A binder for the coiled coil domain-containing protein of Desulfovermiculus faced a largely helical surface on which aliphatic and aromatic side chains lay among charged ones. The chemical problem was to cover nonpolar surface without taking water from charges that had no other partner. All structures and binding effects described here were computed, and none was measured.

Target sequence: MRTREEYIQDLKEKLDELNSKIDELQLQGKLAEMESRQEYEQQVQKFTDRRDEILERLNKMRDSSDEAWEDLRKGVDQAWSHLKEAFEQARSHFK

Starting sequence of the 88-residue minibinder: SISEILEYIIEAVEEALKKLEEMIRRKKREIEEEEDEGRREDLEEQLQILKALYELMMPLLKILKILLRVARRRERRERGGGGGEEEQ

The predicted pose of the binder on its target:
């Protein structure tokens, strides 16, 4: 069973990895040559701001009761699992 | 093709957003029904986190749509170039 600190760190790593993939695509130069570069950069900033907000709020709930924390964790896991399901459905469509 | 992969990912993210909206609506009802102020405050913070997750997925969806636009444009150039132009 993960501690609350381990859960927050695990989620941070997942969000940081996604942020890095987004930044890598931008740096590969494909978007540097595209008319949409400015729009892309704007959305990356919004993503980063929301990532930071999620992590900040999770840290504030670190001291919550066990019941409140487990309810929160289940909600966050459920939301993340929907995104994961989305990627799996996309992959299966090509097989 | 890249555009076909992006189309399916976009549809899947849109479905995930609908499920997250449902989770948010459900949490709002829990807050309205909760009589204890301490528990209500915990539920309110949980609601704010769910909203932040929703707002995280919205720019991700927009990024995917930008990438789809780019992919479709490139695929059109490749078809046109392959069909009528000499290779450089």
């Amino acid at each position: 069973m993960r501690t609350r600190e381990e859960y927050i760190q695990d989620l941070k790593e997942k969000l940081d990895e996604l942020n890095s993939k987004i930044d890598e695509l931008q740096l590969q130069g494909k978007l540097a040559e595209m008319e949409s570069r400015q729009e892309y950069e704007q959305q990356v900033q919004k993503f980063t701001d929301r990532r930071d907000e999620i992590l900040e709020r999770l840290n504030k709930m670190r001291d919550s009761s066990d019941e409140a924390w487990e309810d929160l964790r289940k909600g966050v896991d459920q939301a993340w699992s929907h995104l994961k399901e989305a990627f799996e459905q996309a992959r299966s469509h090509f097989k | 093709s890249i555009s076909e992969i992006l189309e399916y990912i976009i549809e899947a993210v849109e479905e995930a957003l609908k499920k997250l909206e449902e989770m948010i609506r459900r949490k709002k009802r829990e807050i309205e029904e909760e009589e204890d102020e301490g528990r209500r405050e915990d539920l309110e913070e949980q609601l704010q986190i769910l909203k932040a997750l929703y707002e995280l997925m919205m720019p991700l969806l927009k990024i995917l749509k930008i990438l789809l636009r780019v992919a479709r444009r490139r695929e059109r150039r490749e078809r046109g170039g392959g069909g009528g132009e000499e290779e450089q």

The binder laid two helices against the target. Each step made replacements in the parent, the best binder up to that point, and was judged against it.

## Step 1: Positions 45, 46 and 53

Introduced into the parent, Glu45Val + Gln46Tyr + Leu53Ile was predicted to impair binding. Val45 still touched target Met61 but could not keep the glutamate's salt bridge to Arg57. Tyr46 added a hydrogen bond to the backbone of target Asp71, and Ile53 exchanged target Val76 for Ala79. The lost ion pair may have outweighed these new contacts, and the parent was kept.

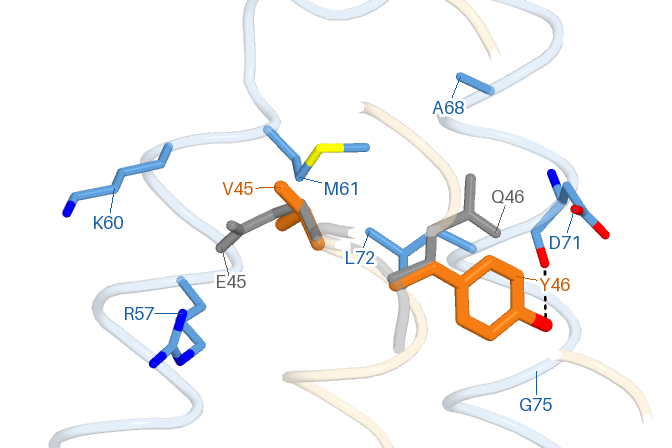
Gln46Tyr and Glu45Val near target Arg57, Met61, Asp71 and Leu72, with old side chains gray, new ones orange and target residues blue. Only one of the repeated predictions is pictured each time, with dashes for its possible hydrogen bonds; a bond that most other predictions lack is treated as absent in the text.

## Step 2: Positions 1, 52, 53 and 60

Relative to the parent, Ser1Ala + Ala52Lys + Leu53Asn + Leu60Phe greatly weakened the predicted association, and no reliable complex emerged. Ala52 and Leu53 had both rested on target Ile54, and Leu60 on Phe47 and Leu83. Polar groups over the isoleucine or a bulky ring at position 60 could each have disrupted packing.

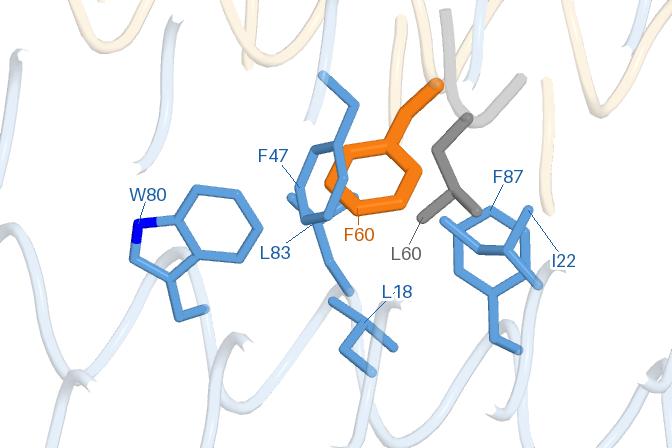
Leu60Phe among target Ile22, Phe47, Leu83 and Phe87.

## Step 3: Position 42

Consider Asp42Glu, which left predicted binding about the same. The longer acid retained contact with target Ala68 and reached Ser65 to form a hydrogen bond. Such a bond may merely replace one to water, and the change was not adopted.

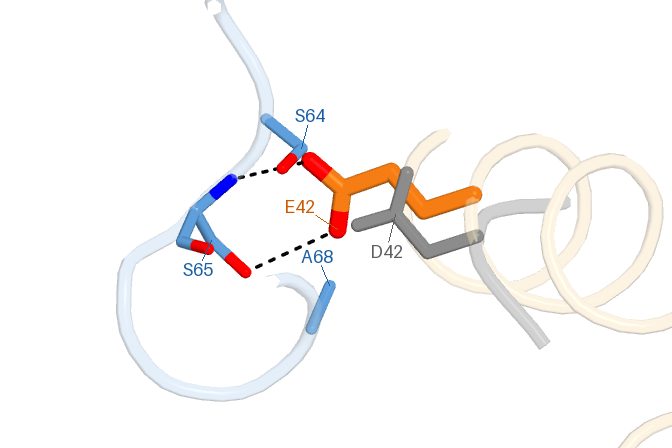
Asp42Glu beside target Ser65 and Ala68.

## Step 4: Positions 19, 56, 60 and 67

Given Lys19Arg + Leu56Glu + Leu60Met + Leu67Tyr, the variant was expected to fall far short of the parent. It could not be placed confidently on the target. Leu56 had lain against target Phe47, Arg50, Arg51 and Ile54, where a carboxylate might be costly to desolvate despite the arginines. However, the leucines facing target Leu83 and Leu25 had changed too.

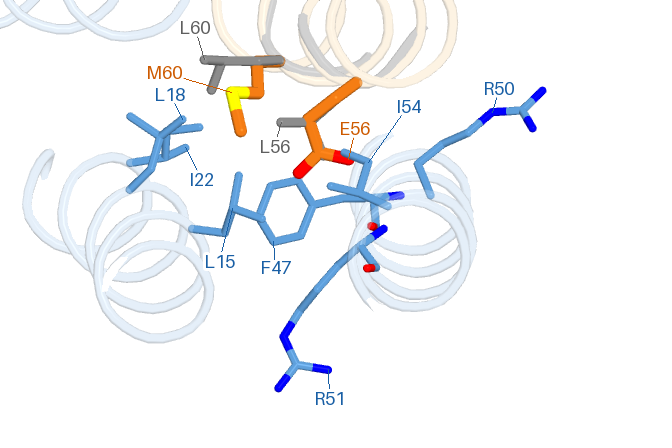
Leu56Glu and Leu60Met near target Ile22, Phe47, Arg50 and Ile54.

## Step 5: Positions 45, 55 and 77

Glu45Leu + Glu55Lys + Arg77Tyr in the binder weakened predicted binding. Lys55 removed a repulsion with target Glu53 but put a positive charge beside Arg50, while position 77 remained out of contact. Leu45, like the earlier valine, kept target Met61 and lost the bridge to Arg57. The recurrence suggested that this ion pair mattered, without isolating it.

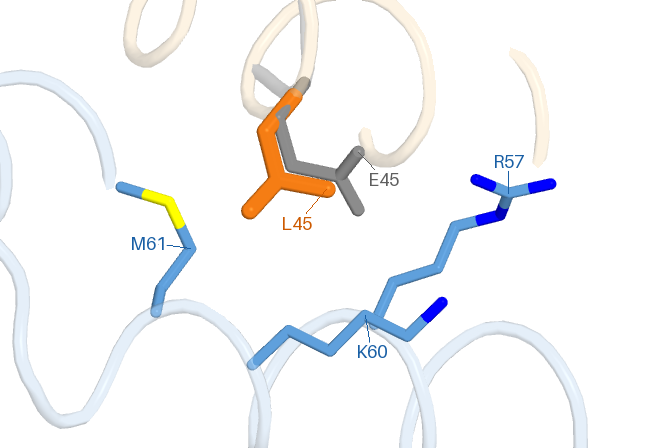
Glu45Leu beside target Arg57, Lys60 and Met61.

## Step 6: Position 2

The predicted effect of Ile2Phe was to boost binding. The isoleucine had made no steady contact, whereas the ring reached target Leu25, Gln28, Gly29 and Phe94, probably covering nonpolar surface that had gone unused. On the binder's second helix, Val70 also met target Leu31, and Arg74 hydrogen-bonded to the Gly29 backbone. This variant became the parent.

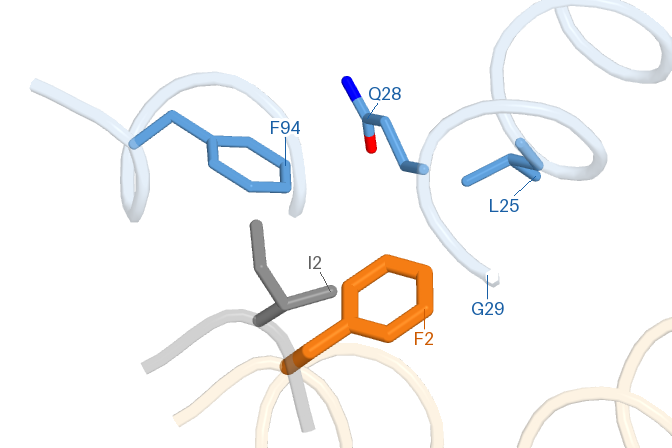
Ile2Phe with target Leu25, Gln28, Gly29 and Phe94.

## Step 7: Position 4

Introduced into the parent, Glu4Ala did not appreciably alter computed binding. Neither side chain made steady contact with the target, so there was apparently little to gain or lose. Glu4 stayed.

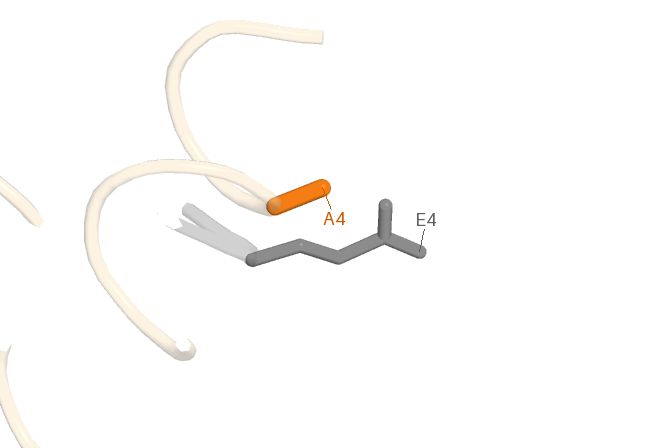
Glu4Ala, with no target residue close enough to be drawn.

## Step 8: Position 42 again

Relative to the parent, now carrying Phe2, Asp42Glu scarcely changed the predicted association. The hydrogen bond to target Ser65 reappeared, and binder Arg39 took over from Lys27 as the partner of target Asp71. These polar rearrangements brought no net benefit, and Asp42 remained.

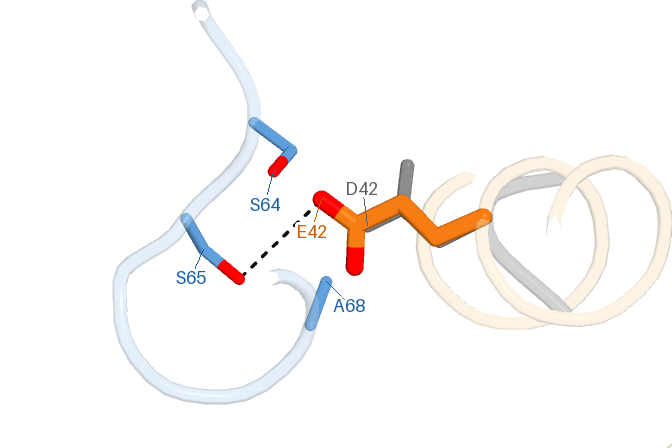
Asp42Glu near target Ser64, Ser65 and Ala68.

## Step 9: Positions 46, 49, 59 and 67

Next came Gln46Glu + Ile49Trp + Pro59Ala + Leu67Trp, which hurt predicted binding severely. Trp49 spread beyond the isoleucine's site at target Arg57, Leu58 and Leu72 to reach Ile54, Met61 and Val76. Trp67 exchanged target Leu31 for Phe87. Meanwhile, Glu46 lost the hydrogen bond to the backbone of target Ala68, Ala59 lost Gln43, and binder Phe2 left Leu25 and Gln28. The large indoles may have gained their contacts by displacing other parts of the interface.

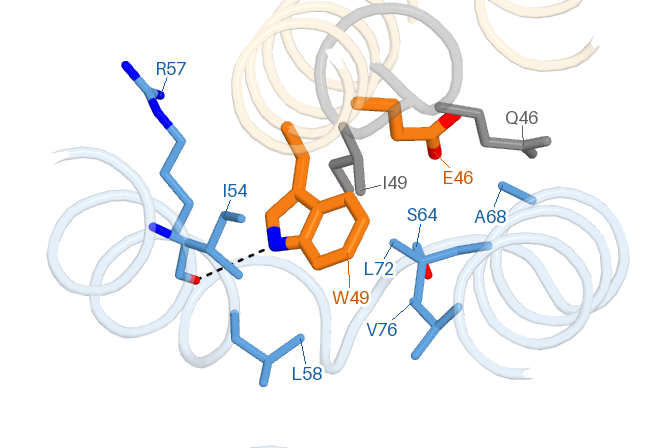
Ile49Trp and Gln46Glu near target Ile54, Arg57, Leu58, Ala68 and Leu72.

## Step 10: Position 59

Given Pro59Lys, the variant was expected to roughly equal the parent. Lysine kept the contacts with target Lys46 and Phe47 but lost Gln43. Its methylene groups may have supplied enough packing while its charge stayed in water. Proline was retained.

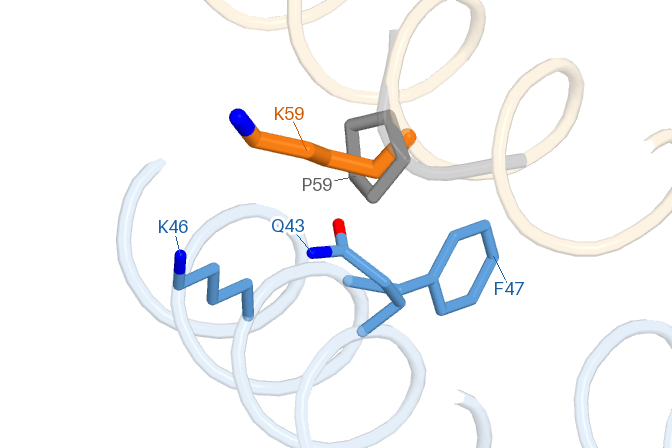
Pro59Lys beside target Gln43, Lys46 and Phe47.

## Step 11: Position 5

Ile5Phe in the binder left predicted binding essentially as it was. The ring lay on target Ala90 and Phe94, as the isoleucine had, and no longer touched His93. The extra bulk had found no new partner, and the parent was unchanged.

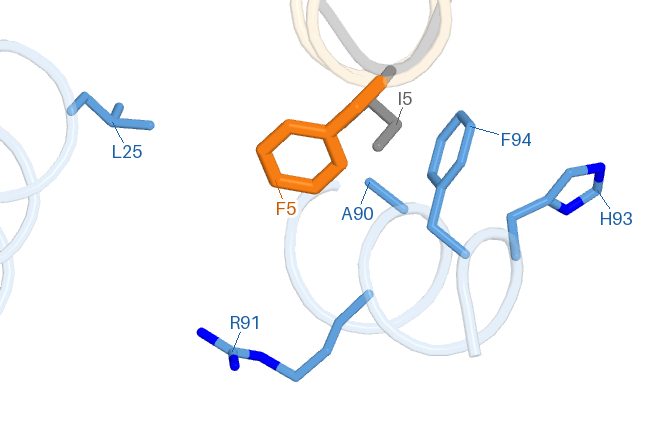
Ile5Phe near target Leu25, Ala90, His93 and Phe94.

## Step 12: Positions 8, 49, 67 and 73

The predicted effect of Tyr8Pro + Ile49Arg + Leu67Val + Arg73His was to reduce binding sharply, leaving no credible binding mode. Proline could have distorted the binder's first helix, and Arg49 brought a positive charge to a site lined by target Leu58, Leu72 and Arg57. The other replacements shortened a side chain that had met target Leu25 and removed the arginine paired with Glu33. No single cause could be assigned.

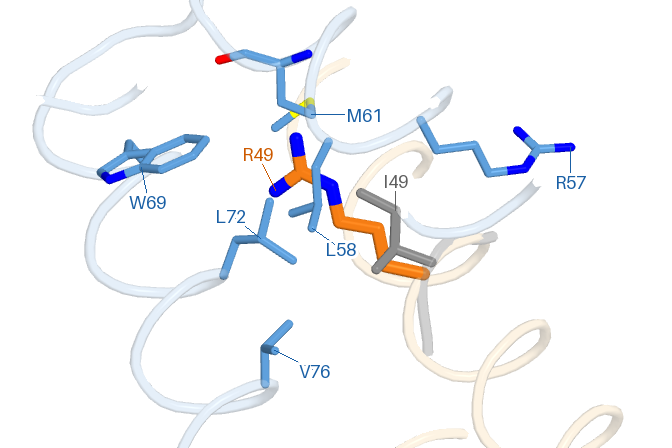
Ile49Arg, with the variant laid onto the parent's pose, near target Arg57, Leu58 and Leu72.

## Step 13: Positions 42, 45 and 56

Introduced into the parent, Asp42Ala + Glu45Asp + Leu56Glu was predicted to impair binding greatly, and the docked position became uncertain. Ala42 trimmed the side chain beside target Ala68. Asp45 kept its charge but may have been too short to reach target Arg57 and Lys60, while Glu56 again put an acid where leucine had covered Phe47 and Ile54.

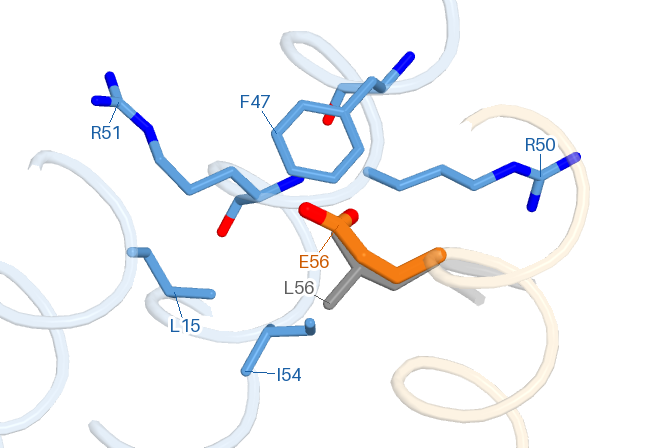
Leu56Glu among target Phe47, Arg50, Arg51 and Ile54.

## Step 14: Positions 2, 5, 55 and 59

Relative to the parent, Phe2Met + Ile5His + Glu55Asp + Pro59Ala made little difference to the predicted association. Met2 kept only target Phe94, and His5 only His93. Asp55 stayed on target Arg50 while escaping the repulsion from Glu53, and Ala59 still met Lys46 and Phe47. Relief of that repulsion may have offset the lost packing, but the contacts did not fully explain why losing Phe2 was tolerated. The parent was kept.

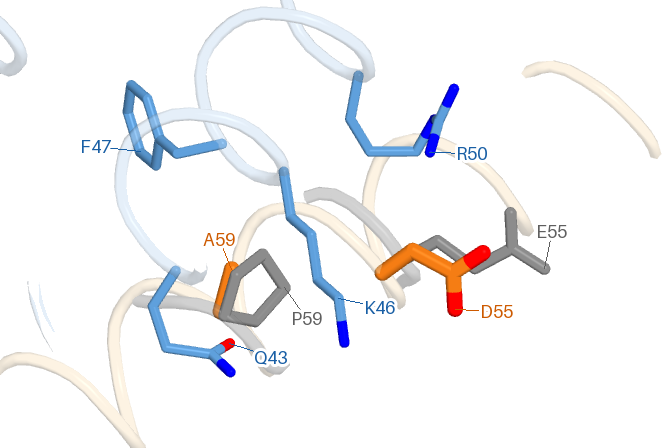
Pro59Ala and Glu55Asp beside target Lys46, Phe47 and Arg50.

## Step 15: Positions 5, 50, 57 and 70

Consider Ile5Phe + Leu50Phe + Met57Gln + Val70Asn, which helped predicted binding. Phe5 now reached target Leu25 as well as Ala90 and Phe94. Phe50 met target Gly75, where leucine had made no steady contact; glycine's lack of a side chain can leave room for a ring. Gln57 kept target Leu83 but lost Ala79. Asn70 remained on target Leu31 and took over the hydrogen bond to the Gly29 backbone from binder Arg74.

Because Ile5Phe alone had been neutral, the gain presumably required at least one of its companions. All four replacements were carried forward.

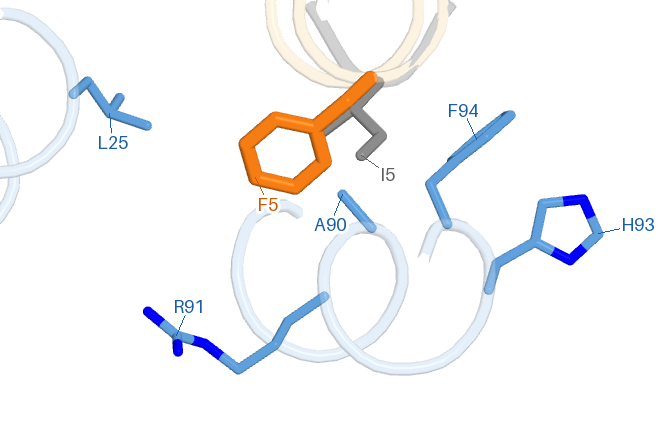
Ile5Phe with target Leu25, Ala90 and Phe94.

## Step 16: Positions 12, 53 and 74

Given Ala12Val + Leu53Phe + Arg74Met, the variant was expected to bind about as well as the parent. Val12 stayed on target Ala86, and Phe53 added Ala79 to the leucine's contacts with Ile54 and Val76. Met74 removed a repulsion with target Lys30 but only grazed that loop. The larger nonpolar groups seemed to be accommodated without benefit, and the set was not adopted.

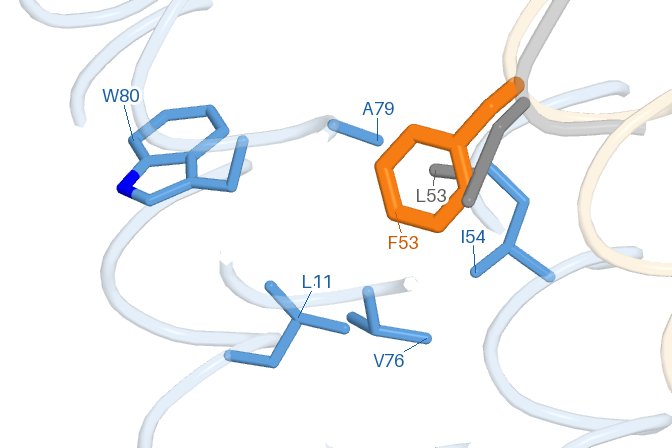
Leu53Phe near target Ile54, Val76 and Ala79.

## Step 17: Positions 2, 5, 56 and 62

Phe2Val + Phe5Leu + Leu56Glu + Lys62Ile in the binder greatly weakened predicted binding. Val2 made no steady contact, and Leu5 shifted to target Gln89 and His93, so neither covered Leu25. Glu56 touched target Phe47 and Arg50 but lost Arg51 and Ile54, and formed no salt bridge. Ile62 removed a repulsion with target Lys46, apparently too little to compensate for the lost nonpolar packing.

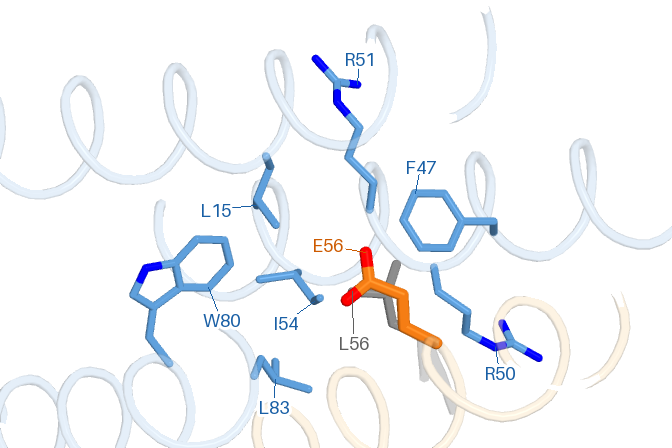
Leu56Glu near target Phe47, Arg50, Arg51 and Ile54.

## Step 18: Positions 46, 52 and 60

The predicted effect of Gln46Ile + Ala52Leu + Leu60Val was to boost binding. Ile46 gave up the hydrogen bond to the backbone of target Ala68 and packed against Met61, Asp71 and Leu72. Leu52 extended the alanine's contacts with target Glu53 and Ile54 to Arg57. The smaller Val60 kept target Ile22 and Phe47 while exchanging Leu83 for Phe87. A better fit of aliphatic groups was a plausible cause, although their contributions were not separated. This variant became the parent.

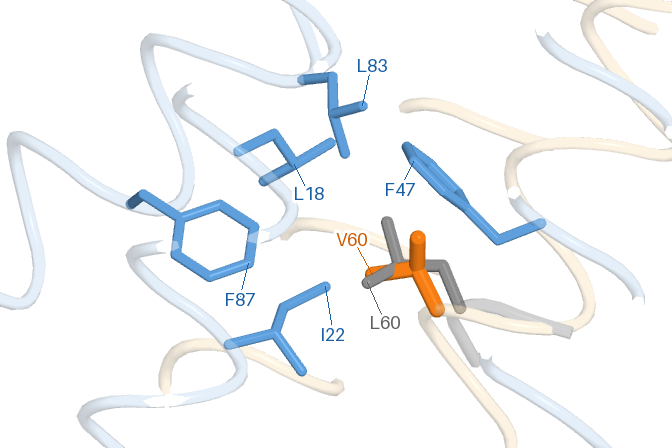
Leu60Val among target Ile22, Phe47, Leu83 and Phe87.

## Step 19: Positions 4, 30, 39 and 52

Introduced into the parent, Glu4Ala + Glu30Asp + Arg39His + Leu52Glu left computed binding about level. Ala4 lost the contact that Glu4 had by then made with target Phe94. Asp30 withdrew from the like charge of target Asp71, while His39 gave up a salt bridge to Glu67. Glu52 stayed on target Ile54 and paired with Arg50, but sat close to Glu53. Gains and losses may have cancelled, and the parent was kept.

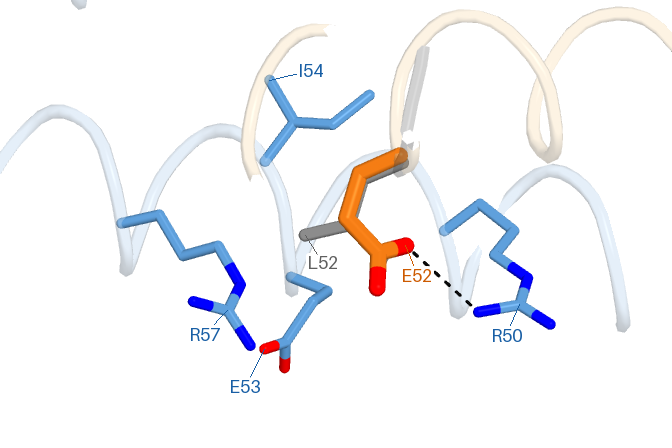
Leu52Glu beside target Arg50, Glu53, Ile54 and Arg57.

## The resulting binder

The best design came from step 18 and carried Ile2Phe + Ile5Phe + Gln46Ile + Leu50Phe + Ala52Leu + Met57Gln + Leu60Val + Val70Asn. It was predicted to bind far better than the starting design, with a confidently modelled interface.

Final sequence: SFSEFLEYIIEAVEEALKKLEEMIRRKKREIEEEEDEGRREDLEEILQIFKLLYELQMPVLKILKILLRNARRRERRERGGGGGEEEQ

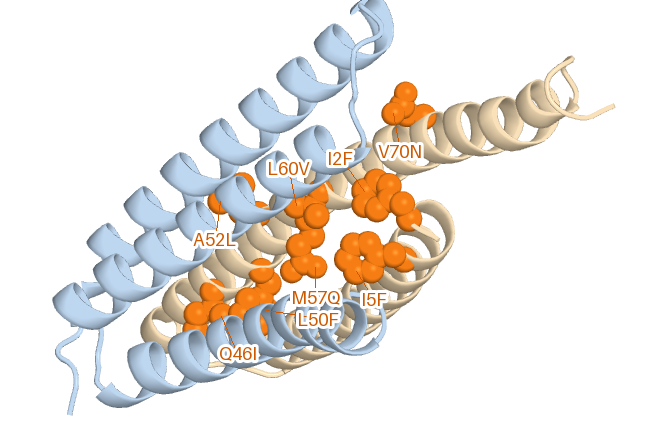
The whole final complex, with the target pale blue, the binder pale orange and side chains that differ from the start as orange spheres.

The predictions favored a nonpolar stripe along the binder's second helix. Ile46 and Ile49 covered target Leu72, Leu53 and Leu56 covered Ile54, Val60 and Ile63 met Ile22, and Leu67 lay on Leu25 and Leu31. Aromatic rings suited binder positions 2 and 5, near target Leu25 and Phe94, and position 50, over Gly75. Only Ile2Phe improved predicted binding as a single replacement.

Around this stripe, the predictions favored keeping binder Glu45 paired with target Arg57 and were compatible with an amide at position 70 bonding to the Gly29 backbone. Binder positions 4, 42 and 59 tolerated the single changes tried, and position 52 accepted leucine or, with accompanying changes, glutamate.

The features to avoid, each inferred from combined replacements, were an acid at binder position 56, arginine at 49, tryptophan or tyrosine in place of aliphatic residues at 49 or 67, and proline at position 8 in the first helix. Overall, the models favored nonpolar side chains sized to their sites, with charges placed where they could reach a partner or water.